Editing a nanobody against ArsD

A tyrosine sits between a glycine and a proline in a loop of our target, the arsenical resistance operon repressor ArsD from Syntrophothermus. The site also takes in a strand bearing positive charges and a helix bearing a glutamine and glutamates.

Target sequence: MADEKVLVEVFDGKAVAIGCGCSAPCGSDEGCGADISWKEATEKLACDLSRTYGEKVEVKYVDTREKGIKAYPMIQRLAEVGYPFPIISIGGKPRLAGAIDVEQIQSMLDEVLSA

Starting nanobody: QVQLVESGGGLVQAGDSLRLSCAASGRTSSFVASGWFRQALGKEREFVAVINWRTGSTYYTDSVKGRFTISRDNAKNTVYLQMNSLKPEDTAVYYCARAEVYDFDRPGRPRLYTYWGQGTQVTVSS

Predicted structure:
């Protein structure tokens, strides 16, 4: 049977410290500086995409610190040349680096699903 | 928090060259791409060129390939657009922009860019 789900993978490589004294949205954080959990952000992304695409899209969080980045040679290569995490793959192809931008991910998914 | 200042625009004749500069000041944080866009009178803003700030890779719209060159100077936090063999069709307001998110397939989409300069006019007469 053909599998019609599109896989969205969110690769994380290290915690990102974001200062509260700037424009970053701060929720509950330690003092002014806050680390954003890309795992939690990926869970929110999964909820958002489920509302829009239902069963057509699956979201997976991959912590390369735990699973070793060597298991993902393309992601490793991108990180080595300086692309910031998170790195987001859609259908197994890296598409986005630097943040989880739900609107941009949706635009990419609309293109993939319409093909 | 980031200010982008374009310079180098002006009035020139067809066949001339111009070099645009875009200096960034303020918090020069984690951007991954710098781009040039242009908007001619009565038209939509269009992509011209982008440079990946991390790798130096470049991408151009077809109409400027071979004539325009985007480059960067990391020490000056400045991006350049060298425009050669200018045509009247290149007349537009040129905007520089910065992105903190990189699209590996379509790096020239305007919505990727969160910081924009005020623009500099380039006018190419026949």

Numbering runs sequentially along each chain, without an antibody scheme. Nothing here is measured: every structure and outcome is a computed prediction. Each round edits the incumbent, the best binder so far, and is judged against it.

What is your best estimate: does L112I strengthen, weaken or preserve binding? Prediction: preserves it. Leucine and its isomer both rest against target Q104 from CDR3. The pose shifts, bringing binder R54 against target P84 while binder R111 loses its bonds to target D101 and Q104. The incumbent stays.

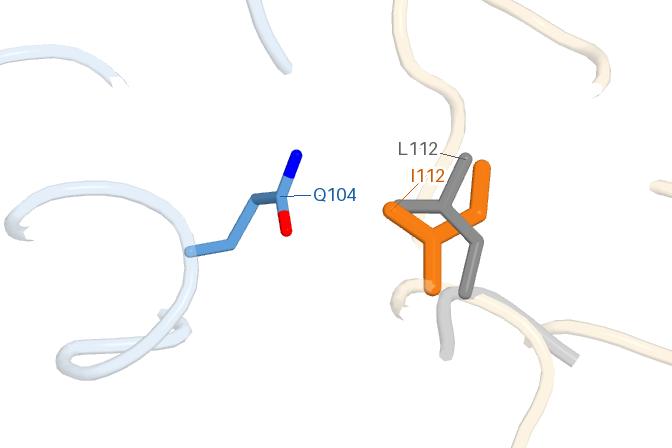
L112I beside target Q104, with the old side chain gray, the new one orange and target residues blue. In every panel, a dashed line is a polar contact in that particular model; the text follows the consensus of the predictions, so the two can differ.

If D103K were made, would you call the result a stronger or weaker binder? Prediction: weaker. This CDR3 aspartate hydrogen-bonds to target Q104 and lies against M108. With lysine, the complex cannot be placed reliably. A longer, positive side chain plausibly suits neither that bond nor the nearby target R95, and we keep aspartate.

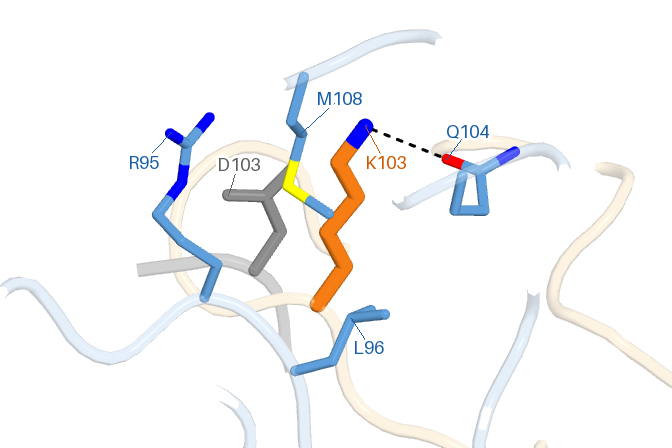
D103K with target R95, L96, Q104 and M108.

What's the verdict on R106A? Prediction: neutral, with binding about unchanged. Alanine gives up a CDR3 salt bridge to target E111 and makes no lasting contact, while a shifted pose brings binder R54 onto target P84. The bridge seems dispensable, but with no gain, arginine stays.

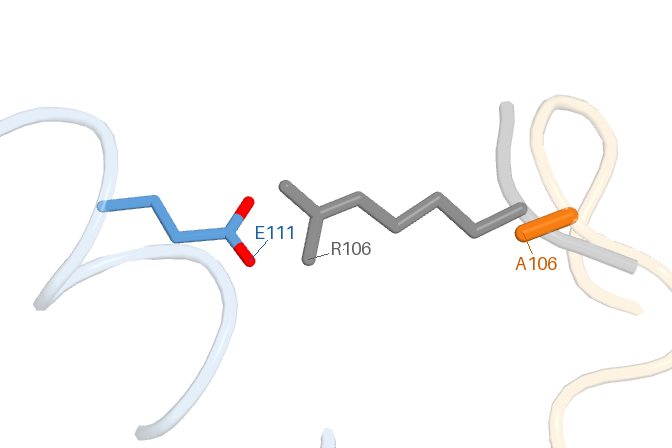
R106A with target E111.

How is binding affected by D105E? Prediction: it isn't, really. Either acid at this CDR3 position forms salt bridges with target K93 and R95. Those long, flexible partners can presumably accommodate the extra methylene. The incumbent holds.

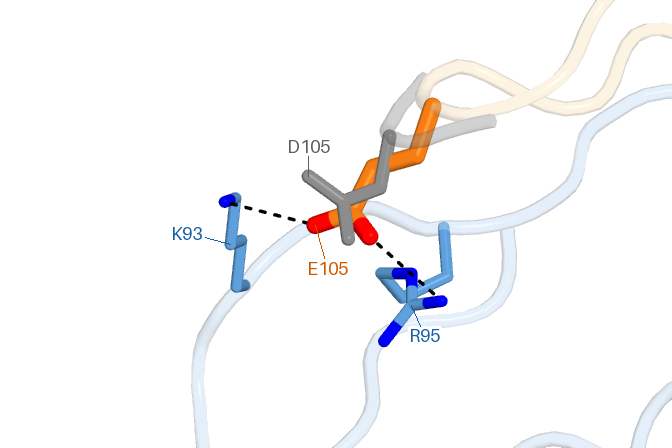
D105E with target K93 and R95.

How would binding shift if the binder took on E100S? Prediction: it would probably not shift. The CDR3 glutamate only grazes target A97 and G98, and serine does likewise, adding A99. The pose moves and binder N52 loses its hydrogen bond to target Y83, at no evident net cost. We leave this edit behind.

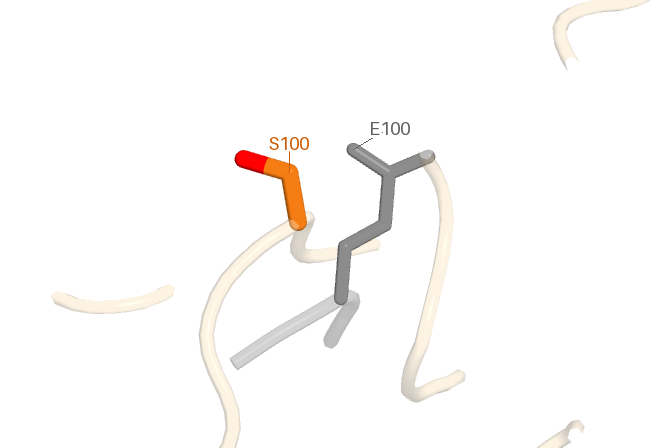
E100S, with no target residue near enough to draw.

Would you estimate that F104A strengthens, weakens or preserves binding? Prediction: weakens it greatly. This CDR3 phenylalanine nestles among target L78, Y83, P94, R95, L96 and A97, and its backbone hydrogen-bonds to that of R95. Alanine leaves no trustworthy pose, probably because a methyl group cannot fill this largely nonpolar pocket.

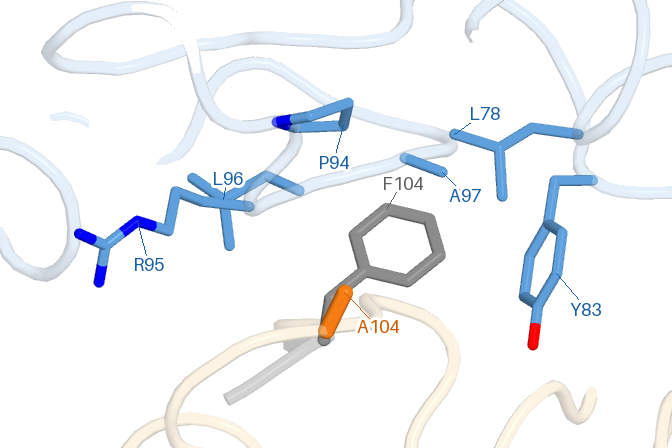
F104A with target L78, Y83, P94, R95, L96 and A97.

And with F104R, is the binder stronger or weaker? Prediction: much weaker. Arginine offers bulk, yet the placement is again uncertain. It would bring a positive charge into greasy surroundings near target K93 and R95. Together, these rounds suggest that the pocket needs both size and nonpolar character, so phenylalanine remains.

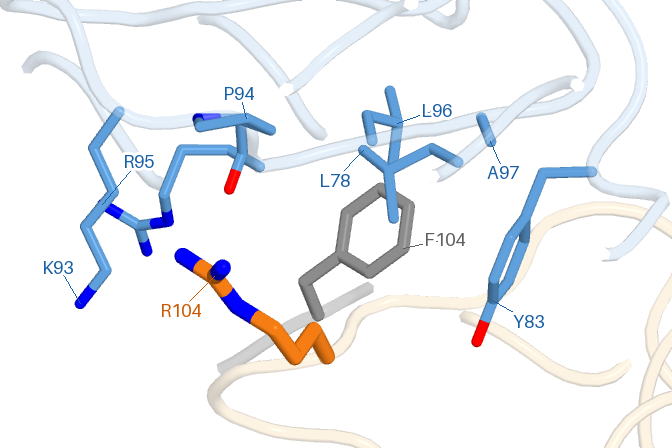
F104R laid onto the earlier pose, with target L78, Y83 and K93 through A97.

What's the verdict on R111Y? Prediction: strongly unfavourable, with far weaker binding. The CDR3 arginine forms salt bridges with target D101 and E103 and hydrogen-bonds to Q104. Tyrosine yields no dependable arrangement of the complex. A rigid, neutral ring is presumably a poor partner for this acidic patch, and we discard it.

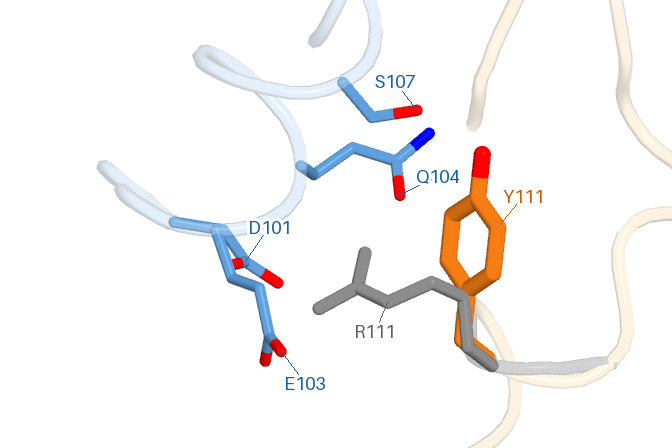
R111Y laid onto the earlier pose, with target D101, E103, Q104 and S107.

How is binding affected by N52Y? Prediction: negatively. In CDR2, a hydrogen bond to target Y83 gives way to contact between the rings, and the pose shifts. Binder D103 loses its bond to target Q104, binder R111 loses its salt bridges while gaining a backbone hydrogen bond with Q104, and binder R106 nears the like-charged target R95. Added bulk here seems to unsettle CDR3, so the incumbent stands.

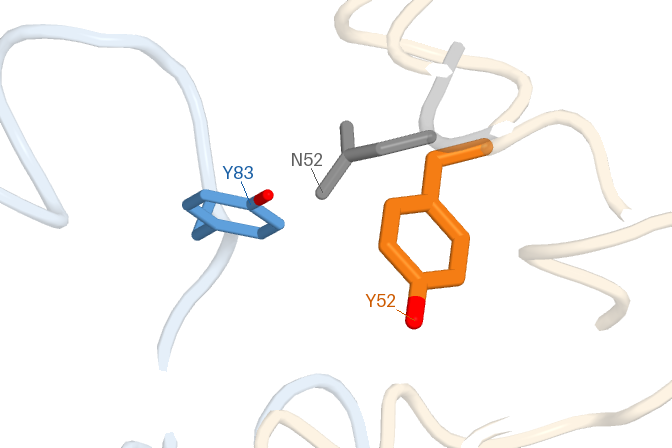
N52Y with target Y83.

How would binding shift with R109L? Prediction: it would probably strengthen, by a large margin. The CDR3 arginine hydrogen-bonds to target S107, whereas leucine merely brushes Q104. Binder R54 also settles against target P84, but it does so in neutral rounds too. The contacts do not explain so large a gain; perhaps leucine suits the loop's conformation better. R109L enters the incumbent.

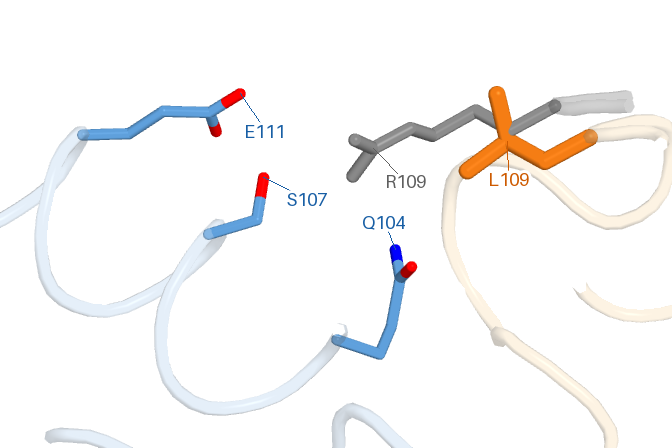
R109L with target Q104, S107 and E111.

By your best estimate, does Y102W strengthen, weaken or preserve binding? Prediction: strengthens it. Both CDR3 aromatics lie against target Y83 and keep a backbone hydrogen bond with that of A97. Binder N52 loses its bond and close packing with Y83, but the broader indole may cover that ring better. We carry Y102W forward alongside R109L.

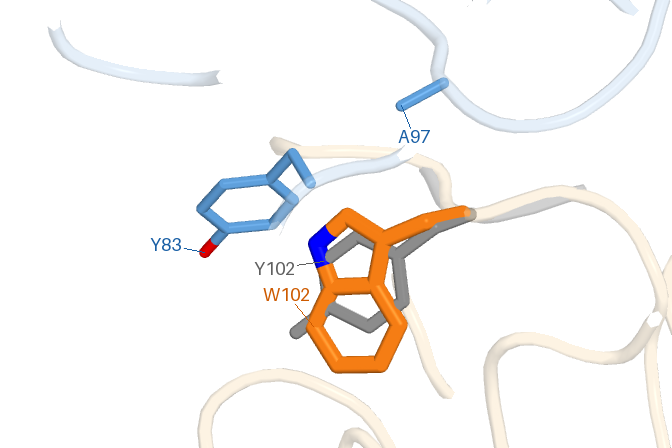
Y102W with target Y83 and A97, the old binder laid onto the new pose.

If R111K were made, would the binder be stronger or weaker? Prediction: weaker. In this incumbent, the arginine's steady contact is a hydrogen bond to target Q104, while lysine only skims Q104 and S107. Charge alone appears insufficient. As tyrosine also loses ground here, arginine's reach and branched hydrogen-bonding head probably matter, and it stays.

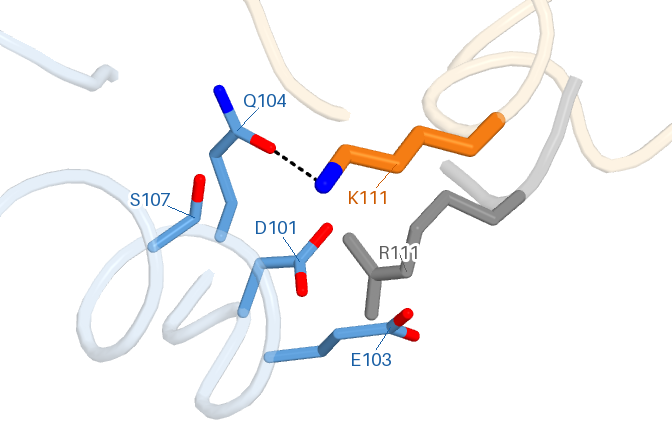
R111K with target D101, E103, Q104 and S107.

What's the verdict on W102I? Prediction: unfavourable, with weaker binding. Isoleucine still meets target Y83 and keeps the backbone bond to A97. Binder N52 regains its bond to Y83, but binder V101 loses contact with target A99. A broad aromatic face seems to serve better than a compact branched chain, so tryptophan remains.

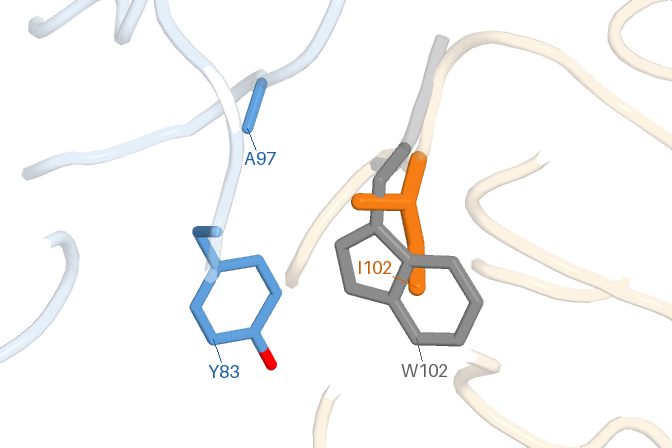
W102I with target Y83 and A97.

How is binding affected by T28V? Prediction: hardly at all. This CDR1 threonine just grazes target G21, and the similarly shaped valine finds no stable partner. Binder T55 loses contact with target V81 without apparent penalty. The incumbent is unchanged.

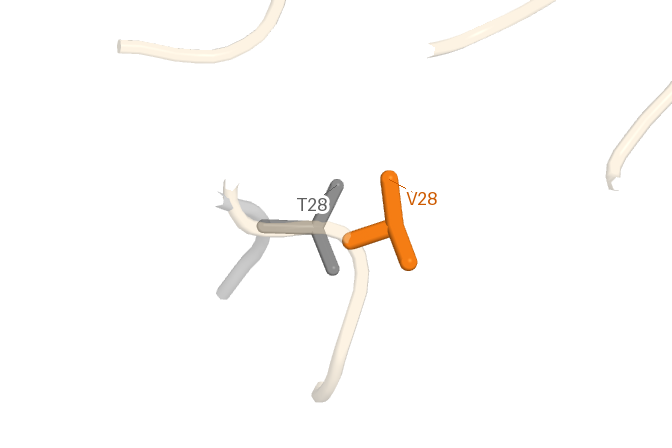
T28V, the old binder laid onto the new pose, with no target residue near enough to draw.

How would binding shift with T28S instead? Prediction: it would probably stay put. Serine keeps the hydroxyl, drops the methyl and likewise makes no persistent contact. Neither group seems important at this edge of the interface, and we keep threonine.

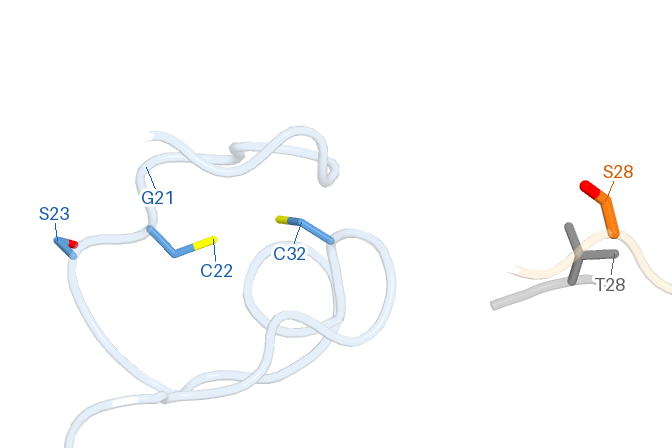
T28S with target G21, C22, S23 and C32.

Would you estimate that L109P strengthens, weakens or preserves binding? Prediction: weakens it. The light touch on target Q104 disappears and binder R54 leaves target P84, though binder D105 gains packing against target R95. Proline restricts the backbone and lacks an amide hydrogen, so it may distort CDR3. Simply being rid of arginine is apparently not enough, and leucine stays.

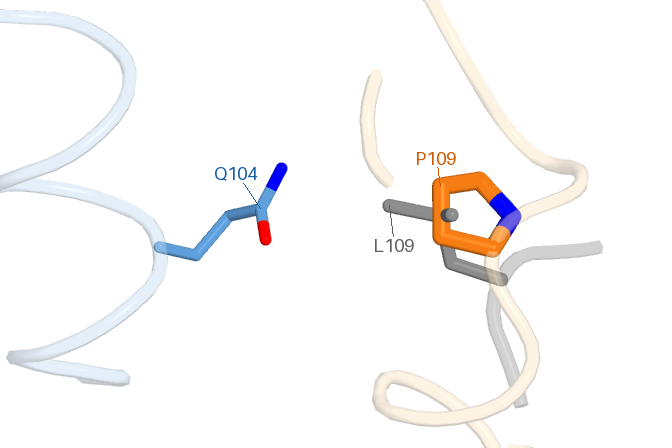
L109P with target Q104.

If N52G were made, would you call the binder stronger or weaker? Prediction: stronger. By now the asparagine scarcely reaches target Y83, and glycine makes no steady contact. Binder T55 trades target V81 for G82, and binder R54 leaves target P84. With tyrosine unfavourable here earlier, we might infer that CDR2 settles better with less bulk. N52G joins the incumbent.

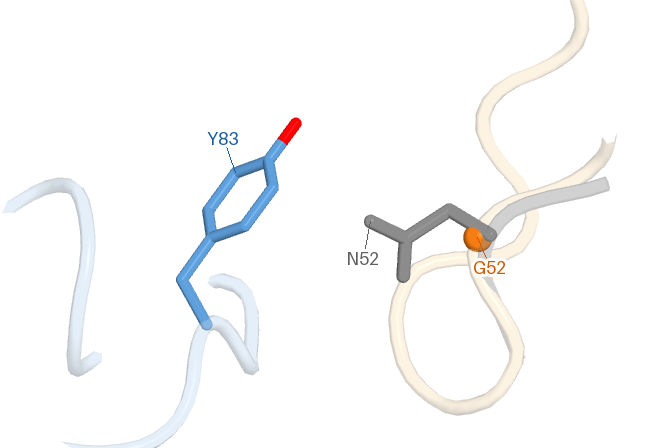
N52G with target Y83.

The best design overall carries N52G/Y102W/R109L. It is predicted to bind far better than the start, with a confidently modelled interface.

Final nanobody: QVQLVESGGGLVQAGDSLRLSCAASGRTSSFVASGWFRQALGKEREFVAVIGWRTGSTYYTDSVKGRFTISRDNAKNTVYLQMNSLKPEDTAVYYCARAEVWDFDRPGLPRLYTYWGQGTQVTVSS

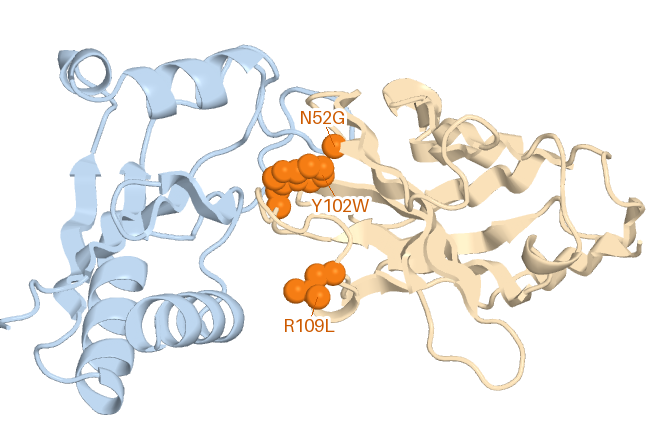
The final complex, with the target pale blue, the binder pale orange and the edited side chains as orange spheres.

So what does this target want? The predictions favor a large nonpolar ring at binder position 104, filling the pocket between target L78, Y83 and P94 through A97, and a broad aromatic at binder 102 against Y83, with tryptophan the best tried. Both positions also bond backbone to backbone with the target strand.

Around that core, they favor aspartate at binder 103 for target Q104, and arginine at binder 111 for target D101, E103 and Q104. Either acid serves at binder 105, facing target K93 and R95. Leucine at binder 109 and glycine at 52 are preferred despite little direct contact, while 28, 100, 106 and 112 tolerate the edits tried.

In the binder, the predictions argue against shrinking or charging F104, reversing the charge of D103, replacing R111 even with lysine, trading the ring at 102 for isoleucine, putting proline at 109, or crowding 52 with tyrosine.